Nanobody variants against bacterial thioredoxin

Our target is bacterial thioredoxin: MATKKQFSNFQELLSGSELPTLVDFYAPWCGPCQVMGPILEQVNAQMKEKLRVVKINTETYPELASQYQIHALPTLVLFKGGQPIDRMEGVMQATQIVQRLQPLVSGKS

Our starting nanobody, numbered sequentially along its chain, is: QLQLVESGGGLVQAGGSMRLSCAASRNVAGFVLGWHRQAPGKQRELVAKIDDRGTDYADSVKGRFTISRDNTKNTVYLQMNSLKVEDTAVYYCAALDLRRLIFFWGQGTQVTVSS

Backbone model:
Amino acid sequence: MATKKQFSNFQELLSGSELPTLVDFYAPWCGPCQVMGPILEQVNAQMKEKLRVVKINTETYPELASQYQIHALPTLVLFKGGQPIDRMEGVMQATQIVQRLQPLVSGKS
Amino acid sequence: QLQLVESGGGLVQAGGSMRLSCAASRNVAGFVLGWHRQAPGKQRELVAKIDDRGTDYADSVKGRFTISRDNTKNTVYLQMNSLKVEDTAVYYCAALDLRRLIFFWGQGTQVTVSS
Repeated sequence: MATKKQFSNFQELLSGSELPTLVDFYAPWCGPCQVMGPILEQVNAQMKEKLRVVKINTETYPELASQYQIHALPTLVLFKGGQPIDRMEGVMQATQIVQRLQPLVSGKS
Repeated sequence: QLQLVESGGGLVQAGGSMRLSCAASRNVAGFVLGWHRQAPGKQRELVAKIDDRGTDYADSVKGRFTISRDNTKNTVYLQMNSLKVEDTAVYYCAALDLRRLIFFWGQGTQVTVSS
């Protein structure tokens, strides 16, 4: 998972894969964010080859967090074609995440 | 869904005092409320927090800063006394909803302490 990337590198990261990218915006001081790690491993395992999971530390990239108006943590944003197409705030279970994302990565937004 | 708006920041001389306010857009009873700050080139740090069990402070501000809340106005305050130049930072109001496991914060307010 990518962390500590410069802002221009984020745009490059998004365009460097044909798969949709689920971005986990988090911070080290965010207690609920710790719960999301194992959950996203499950999502990644269930949706590999359909989805790429990336983590962005909002402390390292505060201007990126501001650009996407990240004011709650953890926040998941699904990017497709370089554009944000879905947003989930707070901790969710892996099954909830997979069910929500499945129709979006299958070619529908 | 929960918006936090900070106010009260600005320029103050070292040794002076300043009071920050943070208005929440809805009832935050039961949340952990707090203030974080980020100085230029540094990581964001917790300054103070308040919940049903009490208050907690960073060592660097103990005895100088006081967090308080007014539940009737859904507002949290940070009283900053004996300000030092190293207190210069953007101060962020924060709220943790323990039931939903979601952390909110506002856009921040600049505090600048001049010597």

Every structure and outcome here comes from computational prediction, and none from a laboratory measurement.

We begin with asparagine in place of the binder's Ile102 and histidine in place of Phe104, both in its CDR3 loop. Predicted affinity declines from the starting design, our incumbent. Ile102 rests against the target's Ala72, Glu89 and Gly90, and Phe104 against Ala72, but the candidate has no reliable placement. Polar groups may suit this patch poorly, though we cannot separate the two replacements.

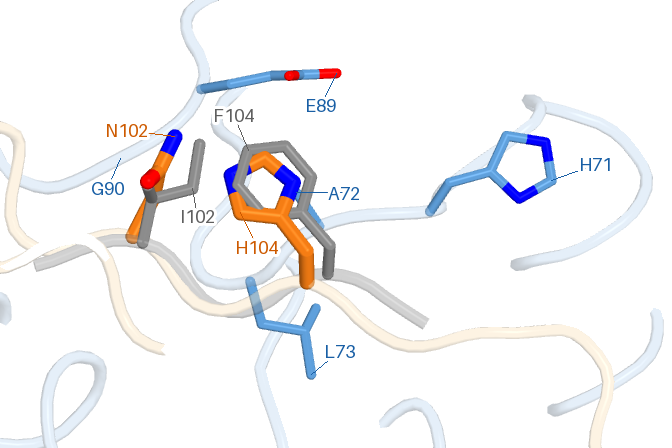
Asparagine at 102 and histidine at 104 near target Ala72, Glu89 and Gly90, with old side chains gray, new ones orange and target residues blue. Dashes in these pictures mark polar contacts in a single prediction; a bond that most other predictions lack is treated as absent in the text.

If we introduce leucine in place of Ile102, valine in place of Phe103 and glycine in place of Phe104, we expect looser binding. Phe103 lies against the target's Trp29 and makes a backbone hydrogen bond with its Leu73. The candidate cannot be positioned with confidence, perhaps because losing both rings removes too much nonpolar surface.

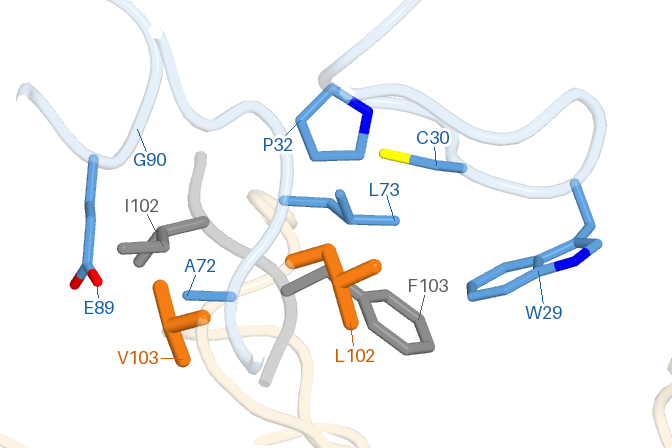
Leucine at 102 and valine at 103, overlaid on the incumbent's pose, near target Trp29, Ala72 and Leu73.

Next come aspartate in place of Gly30, in CDR1, and leucine in place of Ile102. The prediction is likely tighter binding, so this becomes the incumbent. Neither residue at binder position 30 keeps contact with the target. Leucine retains isoleucine's neighbours and adds target Leu73, while the binder's Arg100 gains a backbone hydrogen bond with target Val91. Branching farther from the backbone may fit better here, although leucine is not tested alone.

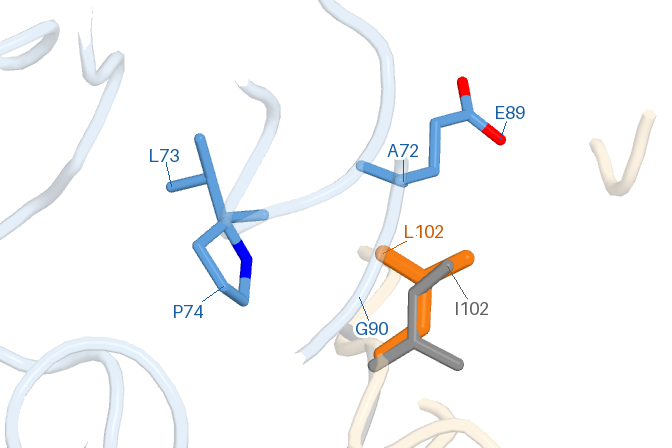
Leucine in place of Ile102, near target Ala72, Leu73, Glu89 and Gly90.

The candidate with phenylalanine in place of Leu101 and valine in place of Leu102 probably binds worse, as modelled. Phenylalanine keeps the target's Pro32 and Val91 and reaches its Val35, and binder Arg100 gains a hydrogen bond to the backbone of target Glu89. But the shorter valine holds only target Gly90, a loss that may outweigh those gains.

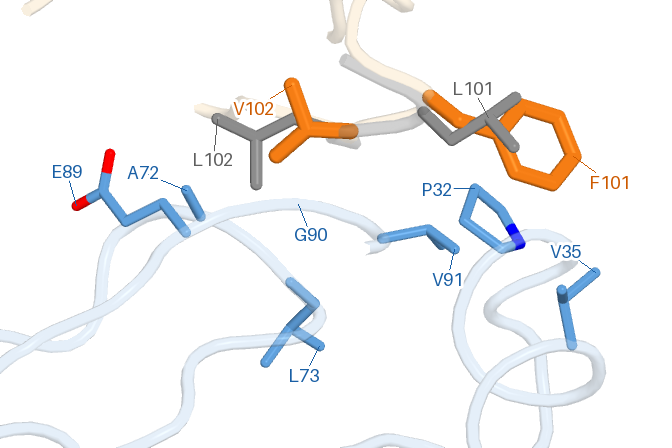
Phenylalanine at 101 and valine at 102, near target Pro32, Val35, Gly90 and Val91.

With arginine in place of Leu102, predicted affinity falls below the incumbent's. Arginine stays against the target's Glu89 and Gly90 but gives up Ala72 and Leu73. You might expect a salt bridge with that glutamate, yet none appears to offset the lost nonpolar contact.

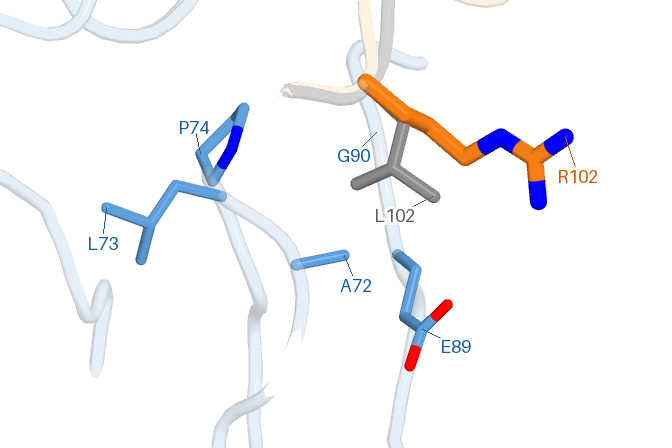
Arginine in place of Leu102, near target Ala72, Leu73, Glu89 and Gly90.

If we put methionine in place of Leu102, we see looser computed binding. It too loses the target's Ala72 and Leu73, and binder Arg100 loses its backbone bond to target Val91. New contacts from the binder's Arg44, Phe103 and Trp105 apparently do not compensate. Being hydrophobic seems insufficient at 102 without the matching shape.

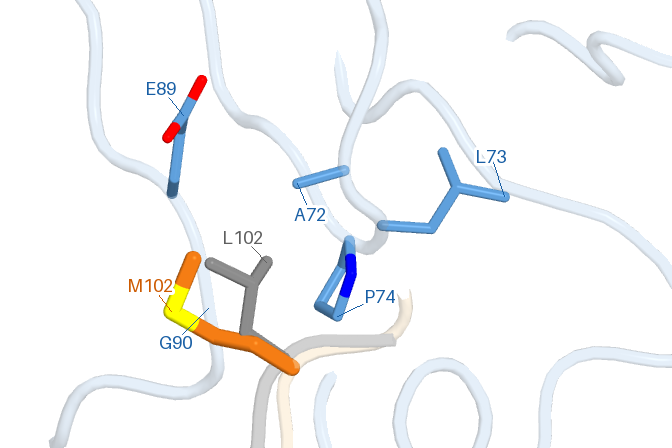
Methionine in place of Leu102, near target Ala72, Leu73, Glu89 and Gly90.

Now take phenylalanine in place of Leu102. This binder is predicted to be far looser than the incumbent. Leucine's contacts with the target's Ala72, Leu73, Glu89 and Gly90 give way to no dependable bound structure. A rigid ring may be too bulky between this loop and strand.

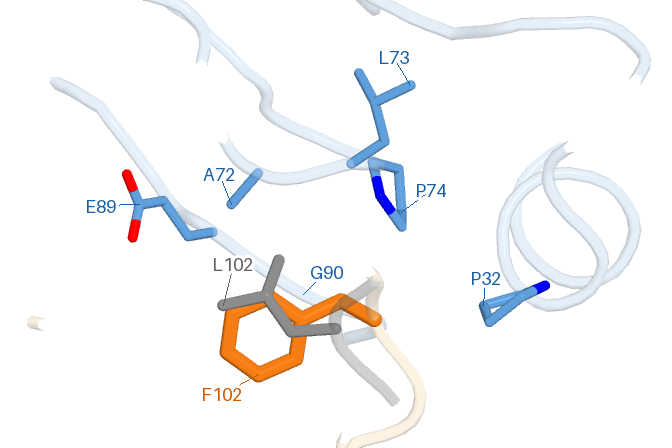
Phenylalanine in place of Leu102, near target Pro32, Ala72, Leu73 and Gly90.

The candidate with asparagine in place of Leu102 probably binds far worse, according to the prediction. No convincing arrangement emerges, so we have no new contacts to read. Asparagine roughly resembles leucine in outline, which suggests the trouble is burying a polar amide beside the target's Ala72 and Leu73.

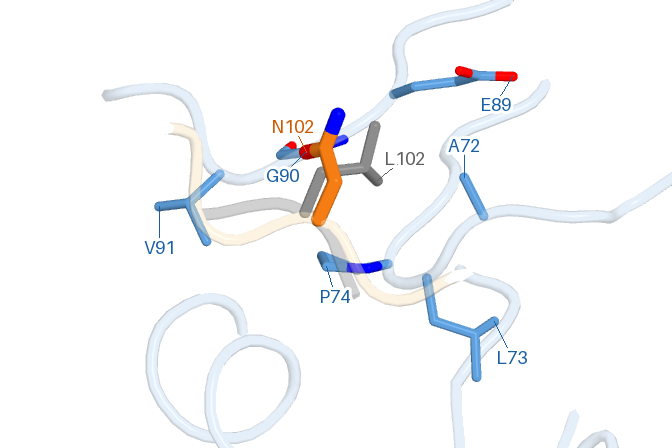
Asparagine in place of Leu102, near target Ala72, Leu73, Gly90 and Val91.

For histidine in place of Leu102, modelled affinity shows a steep decline. Again the binder's position is uncertain. Histidine brings both a ring and polarity to the spot leucine fills, and either could be responsible. Leucine stays.

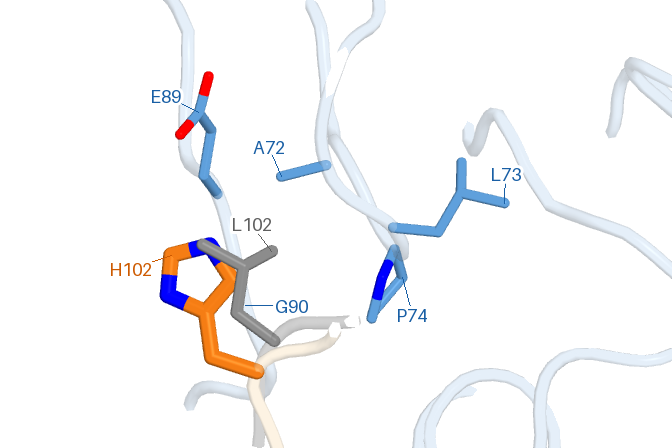
Histidine in place of Leu102, near target Ala72, Leu73, Glu89 and Gly90.

If we introduce tyrosine in place of Leu101, we expect steady binding. Both side chains lean on the target's Pro32 and Val91, and the hydroxyl finds no hydrogen-bonding partner on the target. There seems to be room for a ring here but no reward, so the incumbent keeps leucine.

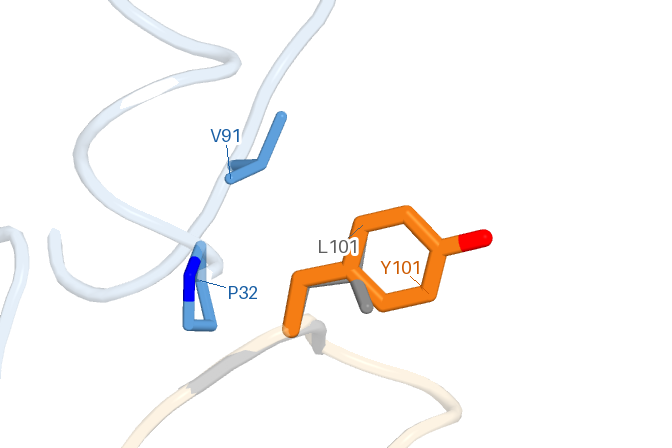
Tyrosine in place of Leu101, near target Pro32 and Val91.

Consider methionine in place of Phe103. The computed outcome is a likely tighter binder, and we carry it forward. In the outgoing incumbent, the ring touches the target's Trp29 and Pro32. Methionine keeps Trp29 and the backbone bond with target Leu73, and trades Pro32 for Cys30. A flexible, sulfur-containing chain may follow this surface more closely than a flat ring can.

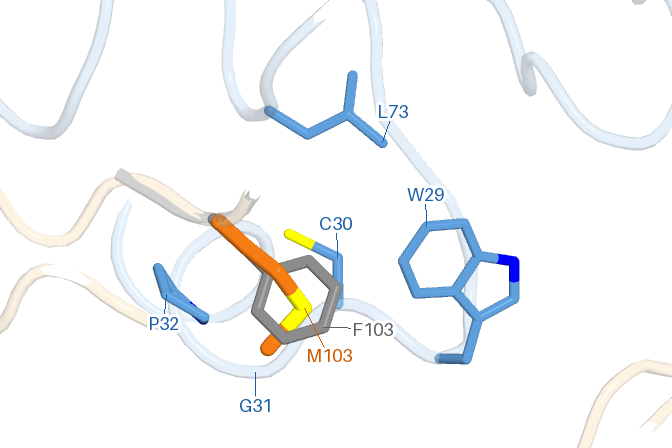
Methionine in place of Phe103, near target Trp29, Cys30, Pro32 and Leu73.

The candidate with valine in place of Leu102 and tyrosine in place of Met103 is predicted to bind far worse. On the target, valine again reaches only Gly90, and tyrosine keeps Trp29 and the Leu73 bond but loses Cys30. The incumbent's salt bridge from Arg100 to target Glu89 also disappears. Binder Leu101 and Trp105 gain backbone hydrogen bonds, which seem unable to make up for those losses.

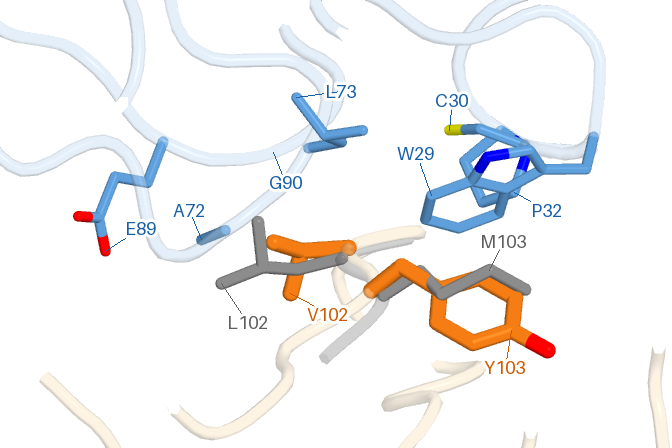
Valine at 102 and tyrosine at 103, near target Trp29, Cys30, Leu73 and Gly90.

With asparagine in place of Arg100, isoleucine in place of Leu101 and valine in place of Met103, predicted affinity drops sharply. The old residues engage the target's Glu89, Val91, Pro32, Trp29 and Cys30, whereas the candidate yields no trustworthy complex. Asparagine lacks the charge for a salt bridge, and valine lacks methionine's reach, but we cannot blame any single replacement.

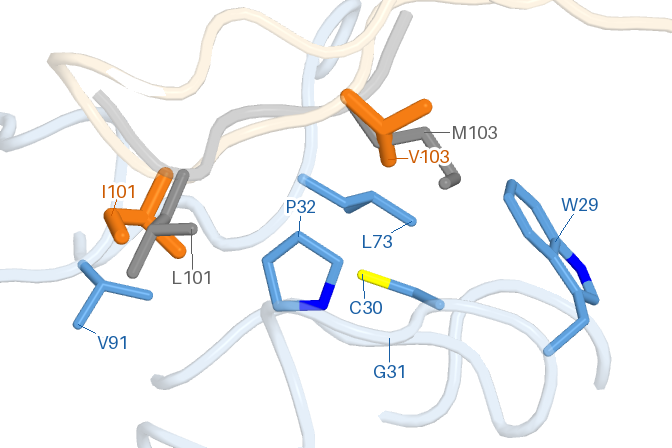
Valine at 103 and isoleucine at 101, near target Trp29, Cys30, Pro32 and Val91.

If we introduce glycine in place of Asp30, valine in place of Leu96 and methionine in place of Leu101, we see tighter modelled binding. All three pass into the new incumbent. Binder position 30 still makes no lasting contact. In CDR3, position 96 still meets target Pro32, and 101 still meets Pro32 and Val91. The binder's Met103 now touches Pro32 as well, so packing around that proline may be snugger, but the contacts do not tell us which replacement helps.

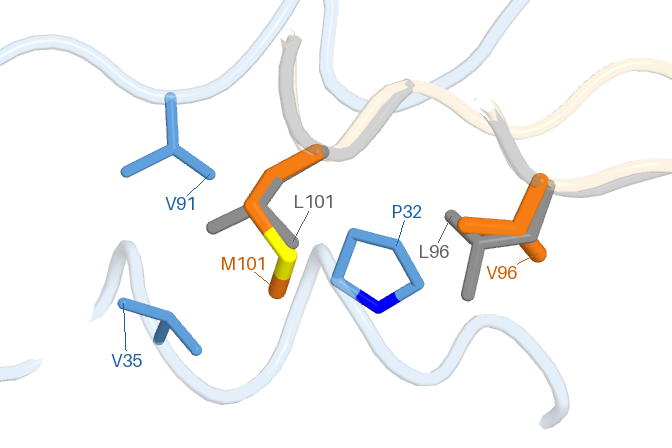
Methionine at 101 and valine at 96, near target Pro32, Val35 and Val91.

Now we try tyrosine in place of Phe104. The prediction puts this binder about on par with the incumbent. Either ring sits against the target's Ala72, and the added hydroxyl appears to contribute nothing. We keep phenylalanine.

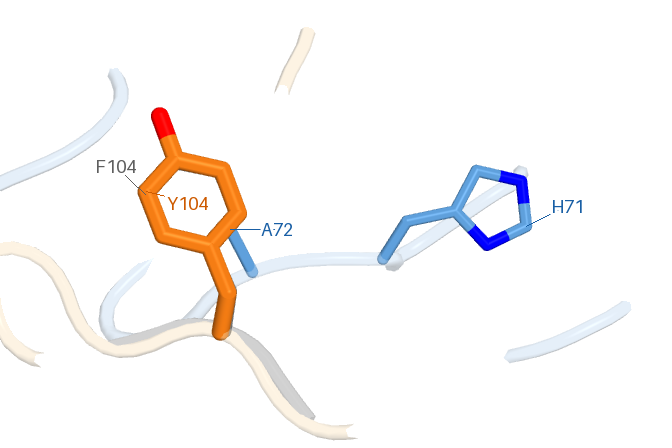
Tyrosine in place of Phe104, near target His71 and Ala72.

The candidate with leucine in place of Met101 and alanine in place of Phe104 probably binds far worse, as computed. Alanine loses target Ala72, while leucine leaves the target's Pro32 and Val91 and merely grazes His71, Ala72, Leu73 and Gly90. Binder Arg100 loses its salt bridge, and Leu102 loses target Leu73. Since earlier incumbents accommodate Leu101, the missing ring is the likelier cause of this shift, though it is never removed on its own.

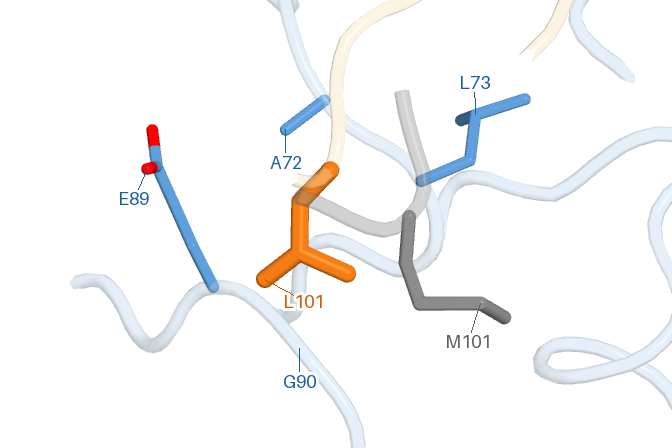
Leucine in place of Met101, with the old binder overlaid on the new pose, near target Ala72, Leu73, Glu89 and Gly90.

Our best design, then, has valine in place of Leu96, methionine in place of Leu101, leucine in place of Ile102 and methionine in place of Phe103. It is predicted to bind far better than the start, through a confidently modelled interface.

Its sequence is: QLQLVESGGGLVQAGGSMRLSCAASRNVAGFVLGWHRQAPGKQRELVAKIDDRGTDYADSVKGRFTISRDNTKNTVYLQMNSLKVEDTAVYYCAAVDLRRMLMFWGQGTQVTVSS

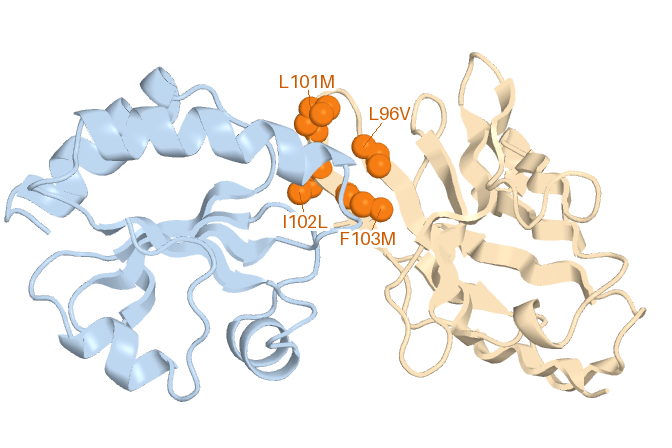
The final complex, with the target pale blue, the binder pale orange and side chains that differ from the start as orange spheres.

So what does this target want? The predictions favor a largely hydrophobic CDR3, secured by backbone hydrogen bonds to the target's Leu73 and Val91. At binder position 102 they favor leucine, which spans the target's Ala72, Leu73, Glu89 and Gly90. At 103 they prefer methionine, against target Trp29, Cys30 and Pro32. Nonpolar side chains at 96 and 101 also cover that proline, with some freedom of size at 101. At 104, either phenylalanine or tyrosine serves over target Ala72.

Around this core, the favored design pairs Arg100 with target Glu89 and framework Arg44 with target Glu59, and lays framework Trp105 across the target's Trp29, His71, Ala72 and Leu73. Those two framework residues are never varied, so their value is inferred from contacts alone.

The predictions argue against short, polar, charged or aromatic side chains at 102, and even against methionine there. Less directly, because these come with other replacements, they also discourage valine or tyrosine at 103, stripping the ring from 104 and removing the charge at 100.